A lysine on an exposed helix, near two glutamates and two leucines, marks the nanobody site on 4a-hydroxytetrahydrobiopterin dehydratase from Leptospira. All structures and outcomes here are computed, by predicting each complex and assessing its interface, and none is measured.

Target: MSANRPQALTPTELEEVLKKLTQWKIVTENQIQKLARELRFKDFKEAFVFLNKVAEISEKFDHHAEIYNTYNFVRILLYTHTKTKITDLDREVAEEIEKLI

Starting nanobody: QVQLVESGGGLVQAGGSLRLSCTASGYTGRIFLMAWYRQAPGKERELVAAIFSDGDTNYADSVKGRFTISRDNTKNTVSLQMDSLKPEDTAVYYCNAIVFLTDLDLVLDFWGQGTQVTVSS

Predicted starting complex, target first:
């Protein structure tokens, strides 16, 4: 077991994340599992206010989500590229993002 | 392999009730949660209700108090009792499962084909 962060979440830890972050889901793209959050805002300006706050969180943690935005719709995808897995860093960033909502 | 089969959709008048059912099969492992999502025309798919392996539940605010999710672990079946239906509940309802596949040591999501619910005013 690697003692270095970030560490991949165990299946049990991932289940706990899903229970705490109930509006987040797992998506699988080409066998890579990611935490996903999808949001619909009133308009584009409100979506972009949210995205600027996500950018602040991303810079604080030096950990950057995949972000997709079309008008008032936003999708955030989190996983750790160097591990190709969802890690404790992804959970921490997801928790901070959810506080913005 | 893994299959989620939904049933119970249909046309109902506002104020009425429907019960959706979904059965999961074709896997070796443990279901972390089963959920219902819905998608109305021109909108994104949204969570309606989820039930976890320990029986804890979560509901969207828009359905709380009107919908009840329940699970029969002996048959790997989840049901969504939908009472006091409104026209805005009209959507395709999808069954979703998050499954830990123990033989592959992987957590994966699976989706059903969807069942139409239409609520007339």
């Amino acid at each position: 077991m690697s003692a270095n962060r970030p560490q991949a979440l165990t299946p049990t830890e991932l289940e706990e994340v899903l229970k705490k972050l109930t509006q987040w889901k797992i998506v699988t793209e080409n066998q890579i599992q990611k935490l996903a959050r999808e949001l619909r805002f009133k308009d584009f300006k409100e979506a972009f206010v949210f995205l600027n706050k996500v950018a602040e969180i991303s810079e604080k943690f030096d950990h950057h989500a995949e972000i997709y935005n079309t008008y008032n719709f936003v999708r955030i995808l989190l996983y750790t590229h160097t591990k190709t897995k969802i890690t404790d860093l992804d959970r921490e960033v997801a928790e901070e993002i959810e506080k913005l909502i | 392999q893994v299959q989620l089969v939904e049933s119970g959709g249909g046309l109902v008048q506002a104020g009425g009730s429907l019960r959706l059912s979904c059965t999961a099969s074709g896997y070796t492992g443990r279901i972390f949660l089963m959920a219902w999502y819905r998608q109305a025309p021109g909108k994104e798919r949204e969570l309606v209700a989820a039930i976890f392996s320990d029986g804890d539940t979560n509901y969207a605010d828009s359905v709380k108090g009107r919908f009840t999710i329940s699970r029969d672990n002996t048959k790997n079946t989840v049901s969504l009792q939908m009472d006091s239906l409104k026209p805005e509940d009209t959507a395709v309802y999808y069954c979703n499962a998050i499954v830990f596949l123990t033989d592959l040591d992987l957590v994966l999501d699976f989706w059903g084909q969807g069942t139409q619910v239409t609520v007339s005013s």

Numbering is sequential along each chain. Mutations are always in the nanobody, and each mutant is built on and compared with the current lead, initially the starting design.

## Mutant 1

Problem: What does Asp54Ser/Phe100Ile/Asp109Ile do, in CDR2 and CDR3?

Solution: Predicted affinity decreases sharply, and no reliable pose emerges. In the lead, Asp54 pairs with target Lys19, Phe100 rests on target Pro11, and Asp109 hydrogen-bonds to target Thr28. Two charges and a ring disappear together, so blame cannot be assigned.

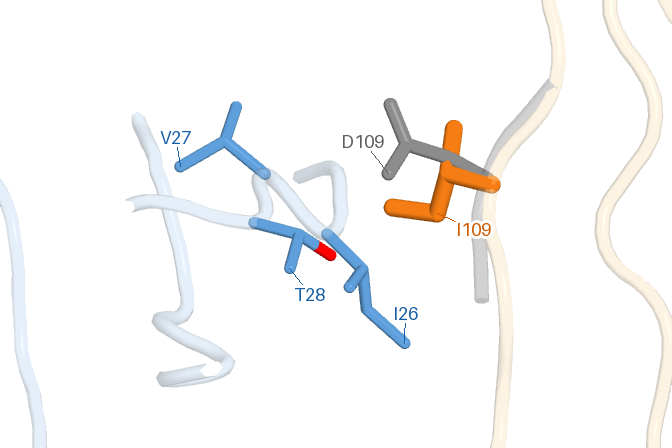
Asp109Ile, laid onto the lead's pose near target Ile26, Val27 and Thr28, with the old side chain gray, the new one orange and the target blue. The close-ups each come from a single predicted structure, whose polar contacts are dashed; the text goes by what most predictions agree on, which may be fewer bonds.

## Mutant 2

Problem: How does Leu33Phe/Phe52Val, in CDR1 and CDR2, fare?

Solution: Predicted affinity is essentially unchanged, and the lead stays. Both original residues pack against target Leu18; Phe33 only grazes it, while Val52 lies against target Lys19 and Thr22. Asp54 and Asp56 lose their salt bridges to that lysine, perhaps offset by new contacts from Tyr37 and Ile98 to target Lys25.

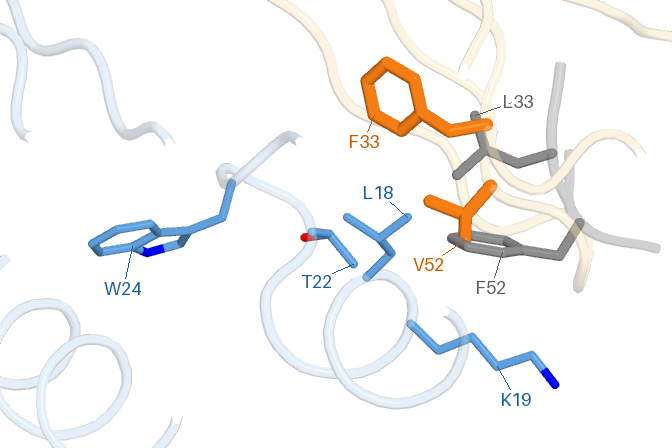
Leu33Phe/Phe52Val beside target Leu18, Lys19, Thr22 and Trp24.

## Mutant 3

Problem: What follows from Arg30Gly/Phe100Trp/Leu106Arg, in CDR1 and CDR3?

Solution: The trio is predicted to destabilize the complex, and its placement is uncertain. Glycine cannot keep Arg30's salt bridge to target Glu15, a possible cause. However, the ring on target Pro11 also grows, and a charge replaces the leucine near target Gln33.

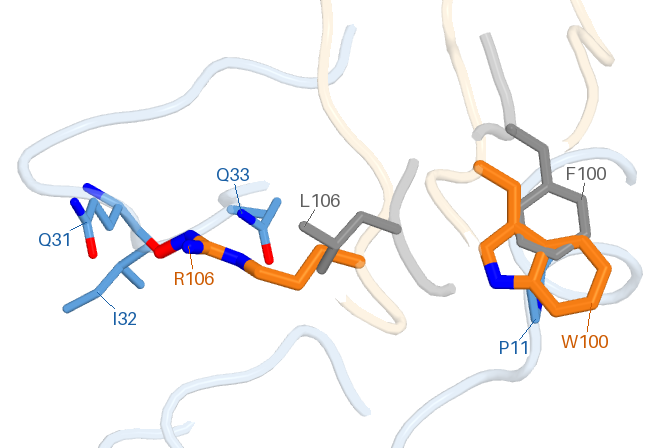
Phe100Trp and Leu106Arg with target Pro11, Gln31, Ile32 and Gln33.

## Mutant 4

Problem: What is the effect of Phe32Trp/Asp109Asn, in CDR1 and CDR3?

Solution: A large decrease in predicted affinity results, with no dependable pose. Phe32 sits against target Pro11 and Glu15, where tryptophan may be too bulky. Neutralizing Asp109, the partner of target Thr28, could also contribute.

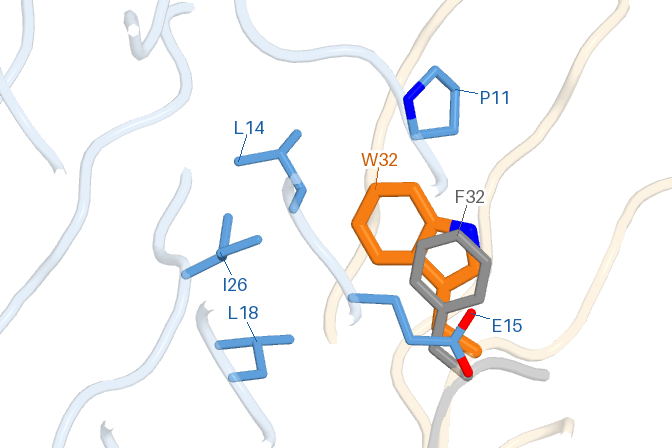
Phe32Trp among target Pro11, Leu14, Glu15, Leu18 and Ile26.

## Mutant 5

Problem: How does Phe32Tyr/Leu108Val, in the same loops, compare?

Solution: It is predicted to destabilize the complex severely, leaving the pose unresolved. Leu108 only brushes target Thr28 and Gln33, so suspicion falls on position 32, where an added hydroxyl may not fit against the helix.

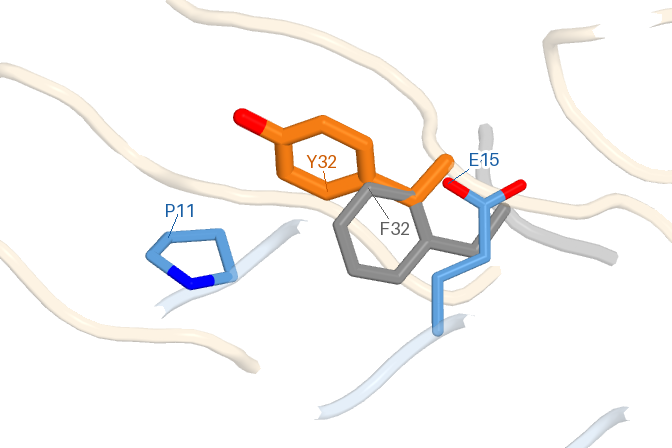
Phe32Tyr next to target Pro11 and Glu15.

## Mutant 6

Problem: What happens with Phe32Lys/Asp54Glu, in CDR1 and CDR2?

Solution: Predicted affinity decreases steeply, without a trustworthy pose. Lysine might pair with target Glu15, but it puts a charge where a ring packed, which may be costly. Glu54 lengthens the acid that met target Lys19, and its share is unknown.

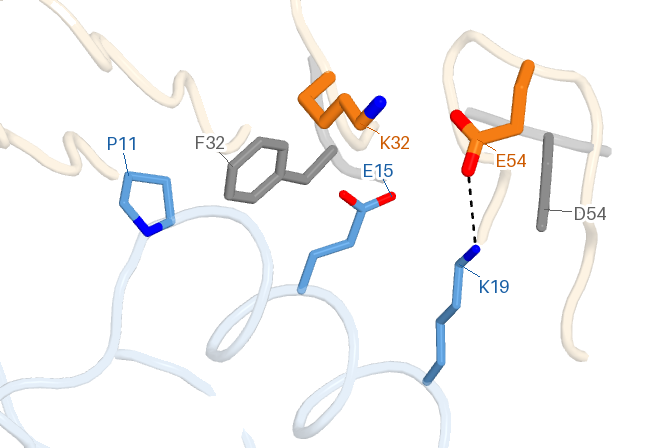
Phe32Lys/Asp54Glu with target Pro11, Glu15 and Lys19.

## Mutant 7

Problem: What does Phe32Met/Leu101Asp do, in CDR1 and CDR3?

Solution: Predicted affinity increases, making this the current lead. Met32 keeps the contact with target Glu15 and trades Pro11 for Leu14, while Ser53 gains a backbone hydrogen bond to that glutamate. Asp54 also ends up near the like charges of target Glu15 and Glu16.

A flexible, nonpolar chain plausibly fits this helix better than a ring. Position 101 makes no lasting contact before or after, though an indirect effect remains possible.

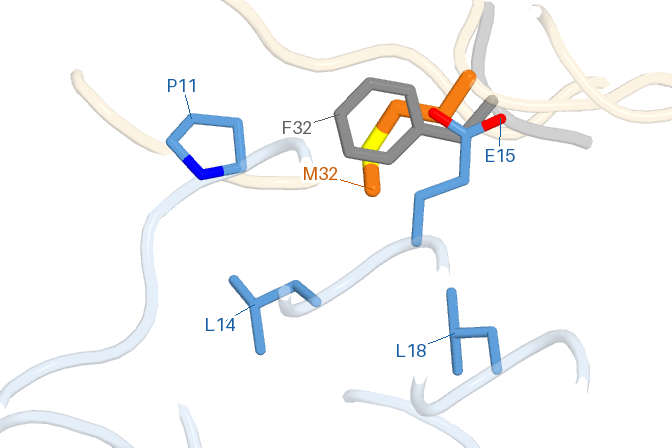
Phe32Met among target Pro11, Leu14, Glu15 and Leu18.

## Mutant 8

Problem: How does Met32Gln/Asp105Arg, in CDR1 and CDR3, perform?

Solution: The pair is predicted to destabilize the complex greatly, and no convincing pose is found. Glutamine is about methionine's size but polar, probably a poor match for target Leu14. Arg105 also reverses the charge that paired with target Lys85.

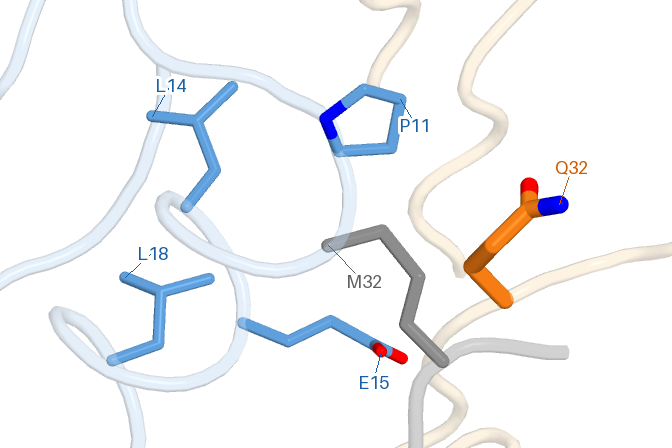
Met32Gln beside target Pro11, Leu14, Glu15 and Leu18.

## Mutant 9

Problem: What comes of Asp56Gly/Leu106Ile, in CDR2 and CDR3?

Solution: Predicted affinity decreases. Gly56 gives up both packing and a salt bridge with target Lys19, and Ile106 only skims target Gln33, which leucine packed against. The salt bridges from Arg30 to target Glu15 and Asp105 to target Lys85 also vanish, so the loss is spread widely.

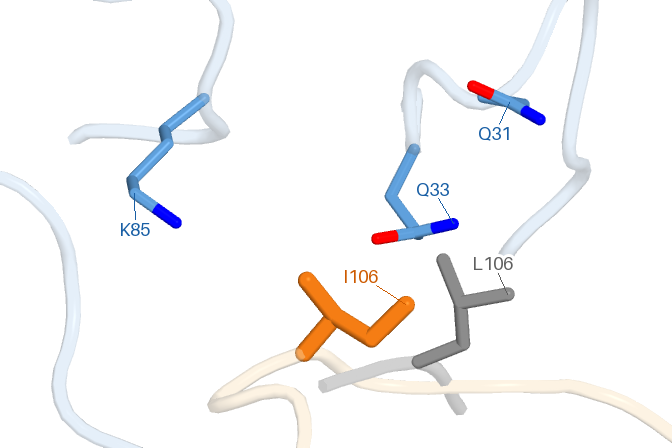
Leu106Ile near target Gln31, Gln33 and Lys85.

## Mutant 10

Problem: What is the effect of Leu106Phe/Asp109Glu, both in CDR3?

Solution: This mutant is predicted to stabilize the complex and becomes the current lead. Phe106 extends leucine's contact with target Gln33 to Thr28 and Gln31. Asp109 had no stable partner in the previous lead, whereas the longer Glu109 reaches target Lys25 in a salt bridge. Either could explain the gain.

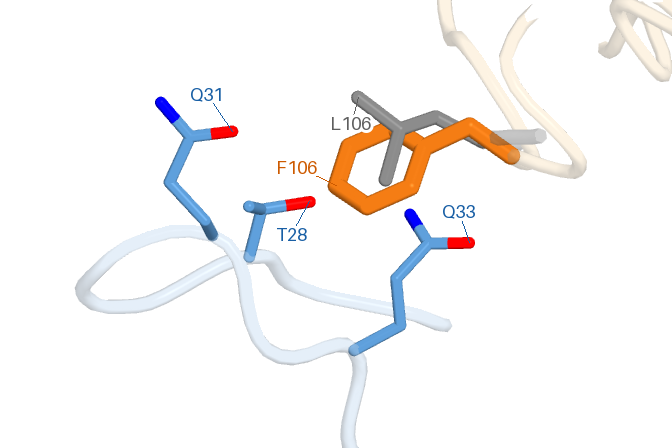
Leu106Phe with target Thr28, Gln31 and Gln33.

## Mutant 11

Problem: How does Phe106His/Val107Gln, at neighbouring CDR3 positions, fare?

Solution: Predicted affinity decreases greatly. His106 retains only target Gln33 of phenylalanine's partners. Gln107 keeps the backbone hydrogen bond to that residue but shifts from target Ile26 to Leu14. An amide probably suits this nonpolar patch less well than valine.

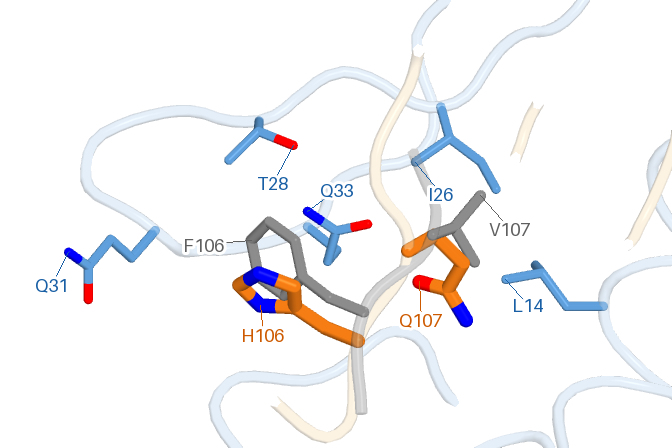
Phe106His/Val107Gln among target Leu14, Ile26, Thr28, Gln31 and Gln33.

## Mutant 12

Problem: What does Leu33Ile/Asp54Gly do, in CDR1 and CDR2?

Solution: Predicted affinity holds about steady, so the lead is kept. Ile33 packs on target Leu18 as leucine did. Gly54 loses the salt bridge to target Lys19 but escapes repulsion from Glu15 and Glu16, effects that may cancel. Asn58 also loses its hydrogen bond to that lysine's backbone.

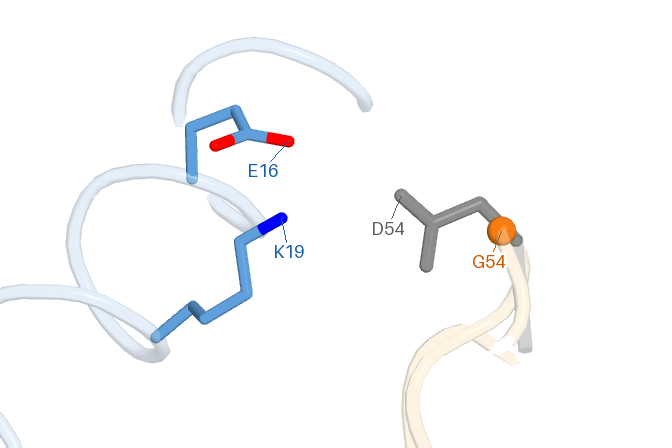
Asp54Gly near target Glu16 and Lys19.

## Mutant 13

Problem: What follows from Phe100Trp/Thr102Glu/Asp105Gln, all in CDR3?

Solution: An increase in predicted affinity makes this the current lead. Trp100 stays on target Pro11, position 102 remains without a steady partner, and Gln105 forfeits the salt bridge to target Lys85. These contacts do not explain the gain, although a broader ring may cover proline better. Phe100Trp also appeared in mutant 3, so its companions or background evidently matter.

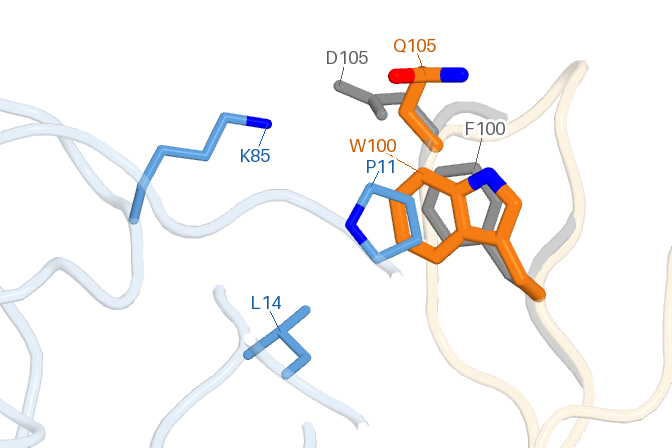
Phe100Trp and Asp105Gln with target Pro11, Leu14 and Lys85.

## Mutant 14

Problem: How does Ile98Phe/Val107Ile, in CDR3, compare?

Solution: It is predicted to destabilize the complex. Phe98 packs on target Leu18, which isoleucine only grazed, and Ile107 moves from target Ile26 to Leu14. Meanwhile, Leu33 loses target Leu18, and Met32 slides from target Leu14 to Pro11. The larger residues seem to displace existing packing.

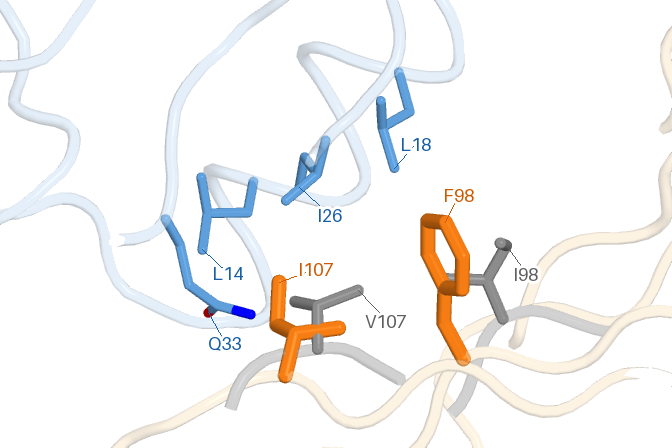
Ile98Phe/Val107Ile among target Leu14, Leu18, Ile26 and Gln33.

## Mutant 15

Problem: What happens with Asp56Ser/Phe106Gly, in CDR2 and CDR3?

Solution: Predicted affinity decreases. Ser56 offers target Lys19 a hydrogen bond in place of a salt bridge and packing, while Gly106 loses nearly all contact with target Gln31 and Gln33. Both mutants lacking Asp56 fare worse, suggesting that the acid matters, though each also changes position 106.

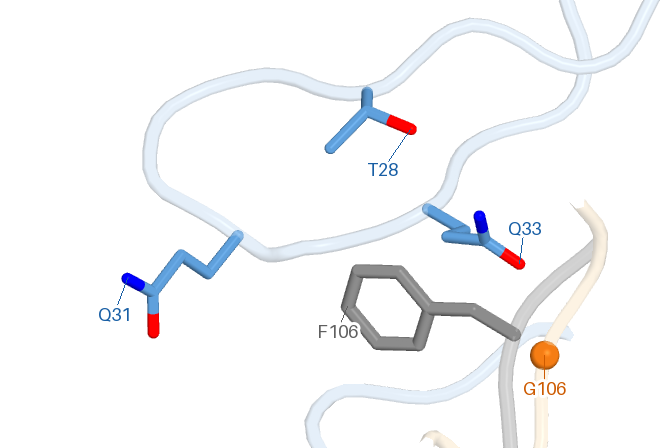
Phe106Gly beside target Thr28, Gln31 and Gln33.

## Mutant 16

Problem: What is the effect of Phe52Tyr/Phe106Ile, in CDR2 and CDR3?

Solution: Little changes in predicted affinity, and the lead stands. Tyr52 keeps target Glu15 and Lys19 but loses Leu18; Ile106 keeps target Gln33 but loses Gln31. Tolerance of isoleucine here points toward Asp56Gly as the likelier problem in mutant 9.

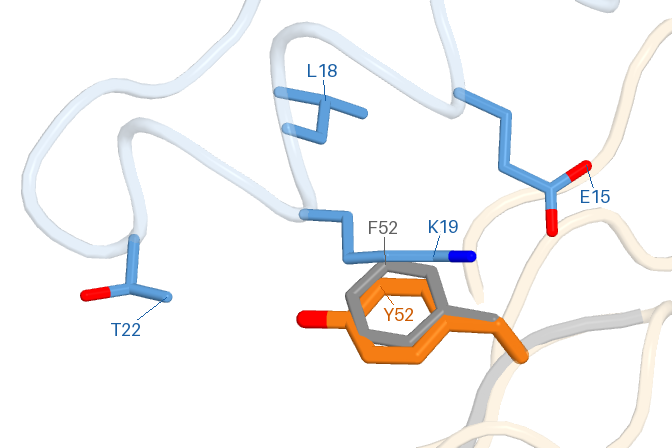
Phe52Tyr with target Glu15, Leu18, Lys19 and Thr22.

## Mutant 17

Problem: What does Phe52Lys/Asn58Thr/Val107His do, in CDR2 and CDR3?

Solution: It is predicted to destabilize the complex drastically, and the nanobody adopts a different pose. Positions 52 and 58 lose their hold on the helix around target Lys19, which may repel Lys52. His107 leaves target Ile26 and Gln33 to hydrogen-bond with Lys42 and Glu46, contacts that apparently cannot replace the original site.

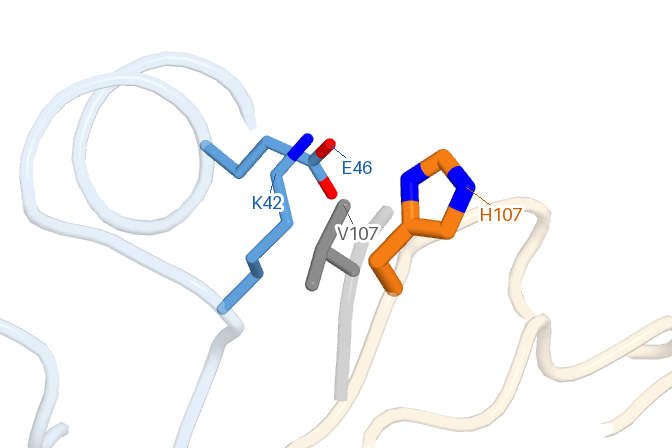
Val107His near target Lys42 and Glu46, with the lead laid onto the mutant's pose.

## Mutant 18

Problem: How does Ile98Val/Gln105Glu/Phe106Leu, in CDR3, perform?

Solution: Predicted affinity stays roughly level, leaving the lead in place. Val98 grazes target Leu18 as isoleucine did, Glu105 only brushes target Lys85, and Leu106 keeps target Gln33 without Gln31. Tyr37 gains a hydrogen bond to target Lys25. A ring at 106 thus seems optional.

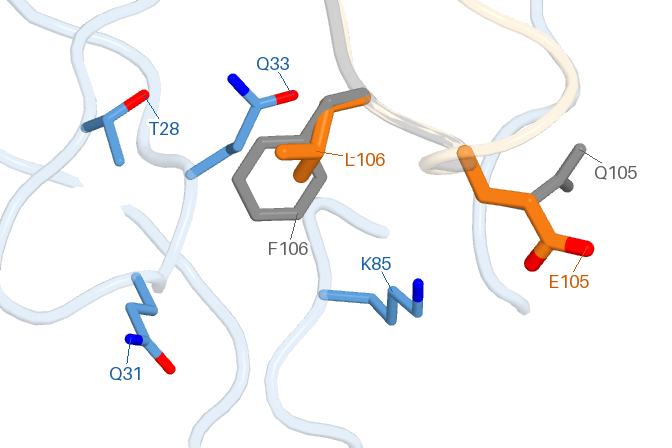
Gln105Glu and Phe106Leu near target Thr28, Gln31, Gln33 and Lys85.

## What the target wants

Mutant 13 is the best design, with a confidently modelled interface and predicted affinity far above the start. It carries Phe32Met/Phe100Trp/Leu101Asp/Thr102Glu/Asp105Gln/Leu106Phe/Asp109Glu.

Final nanobody: QVQLVESGGGLVQAGGSLRLSCTASGYTGRIMLMAWYRQAPGKERELVAAIFSDGDTNYADSVKGRFTISRDNTKNTVSLQMDSLKPEDTAVYYCNAIVWDEDLQFVLEFWGQGTQVTVSS

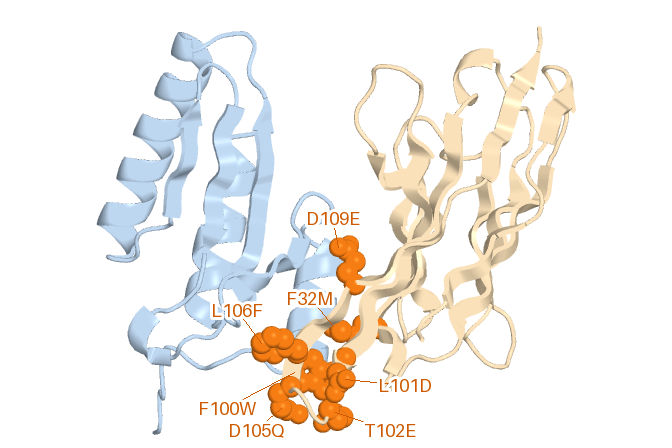
The final complex, target pale blue and nanobody pale orange, with side chains that differ from the start as orange spheres.

Mutations always came in groups, so individual preferences are inferences. Along the target helix, the predictions favor nonpolar packing: methionine at nanobody position 32 against Leu14 and Glu15, leucine or isoleucine at 33 against Leu18, and an aromatic ring at 100 on Pro11. Around target Lys19, they favor an uncharged packing residue at 52 and aspartate at 56, while Asp54 appears dispensable. The best design also keeps Ser53 hydrogen-bonded to target Glu15, Asn58 to the backbone of target Lys19, and framework Glu44 paired with target Arg40.

On the strands, the predictions favor valine at 107, which packs on target Ile26 and bonds to Gln33 through its backbone, beside phenylalanine, leucine or isoleucine at 106. Glu109 accompanies a gain, although its salt bridge is not evident in the final model.

They disfavor designs with larger rings or polar side chains at 32, lysine at 52, no acid at 56, glycine or polar residues at 106, polar residues at 107, or extra bulk at both 98 and 107.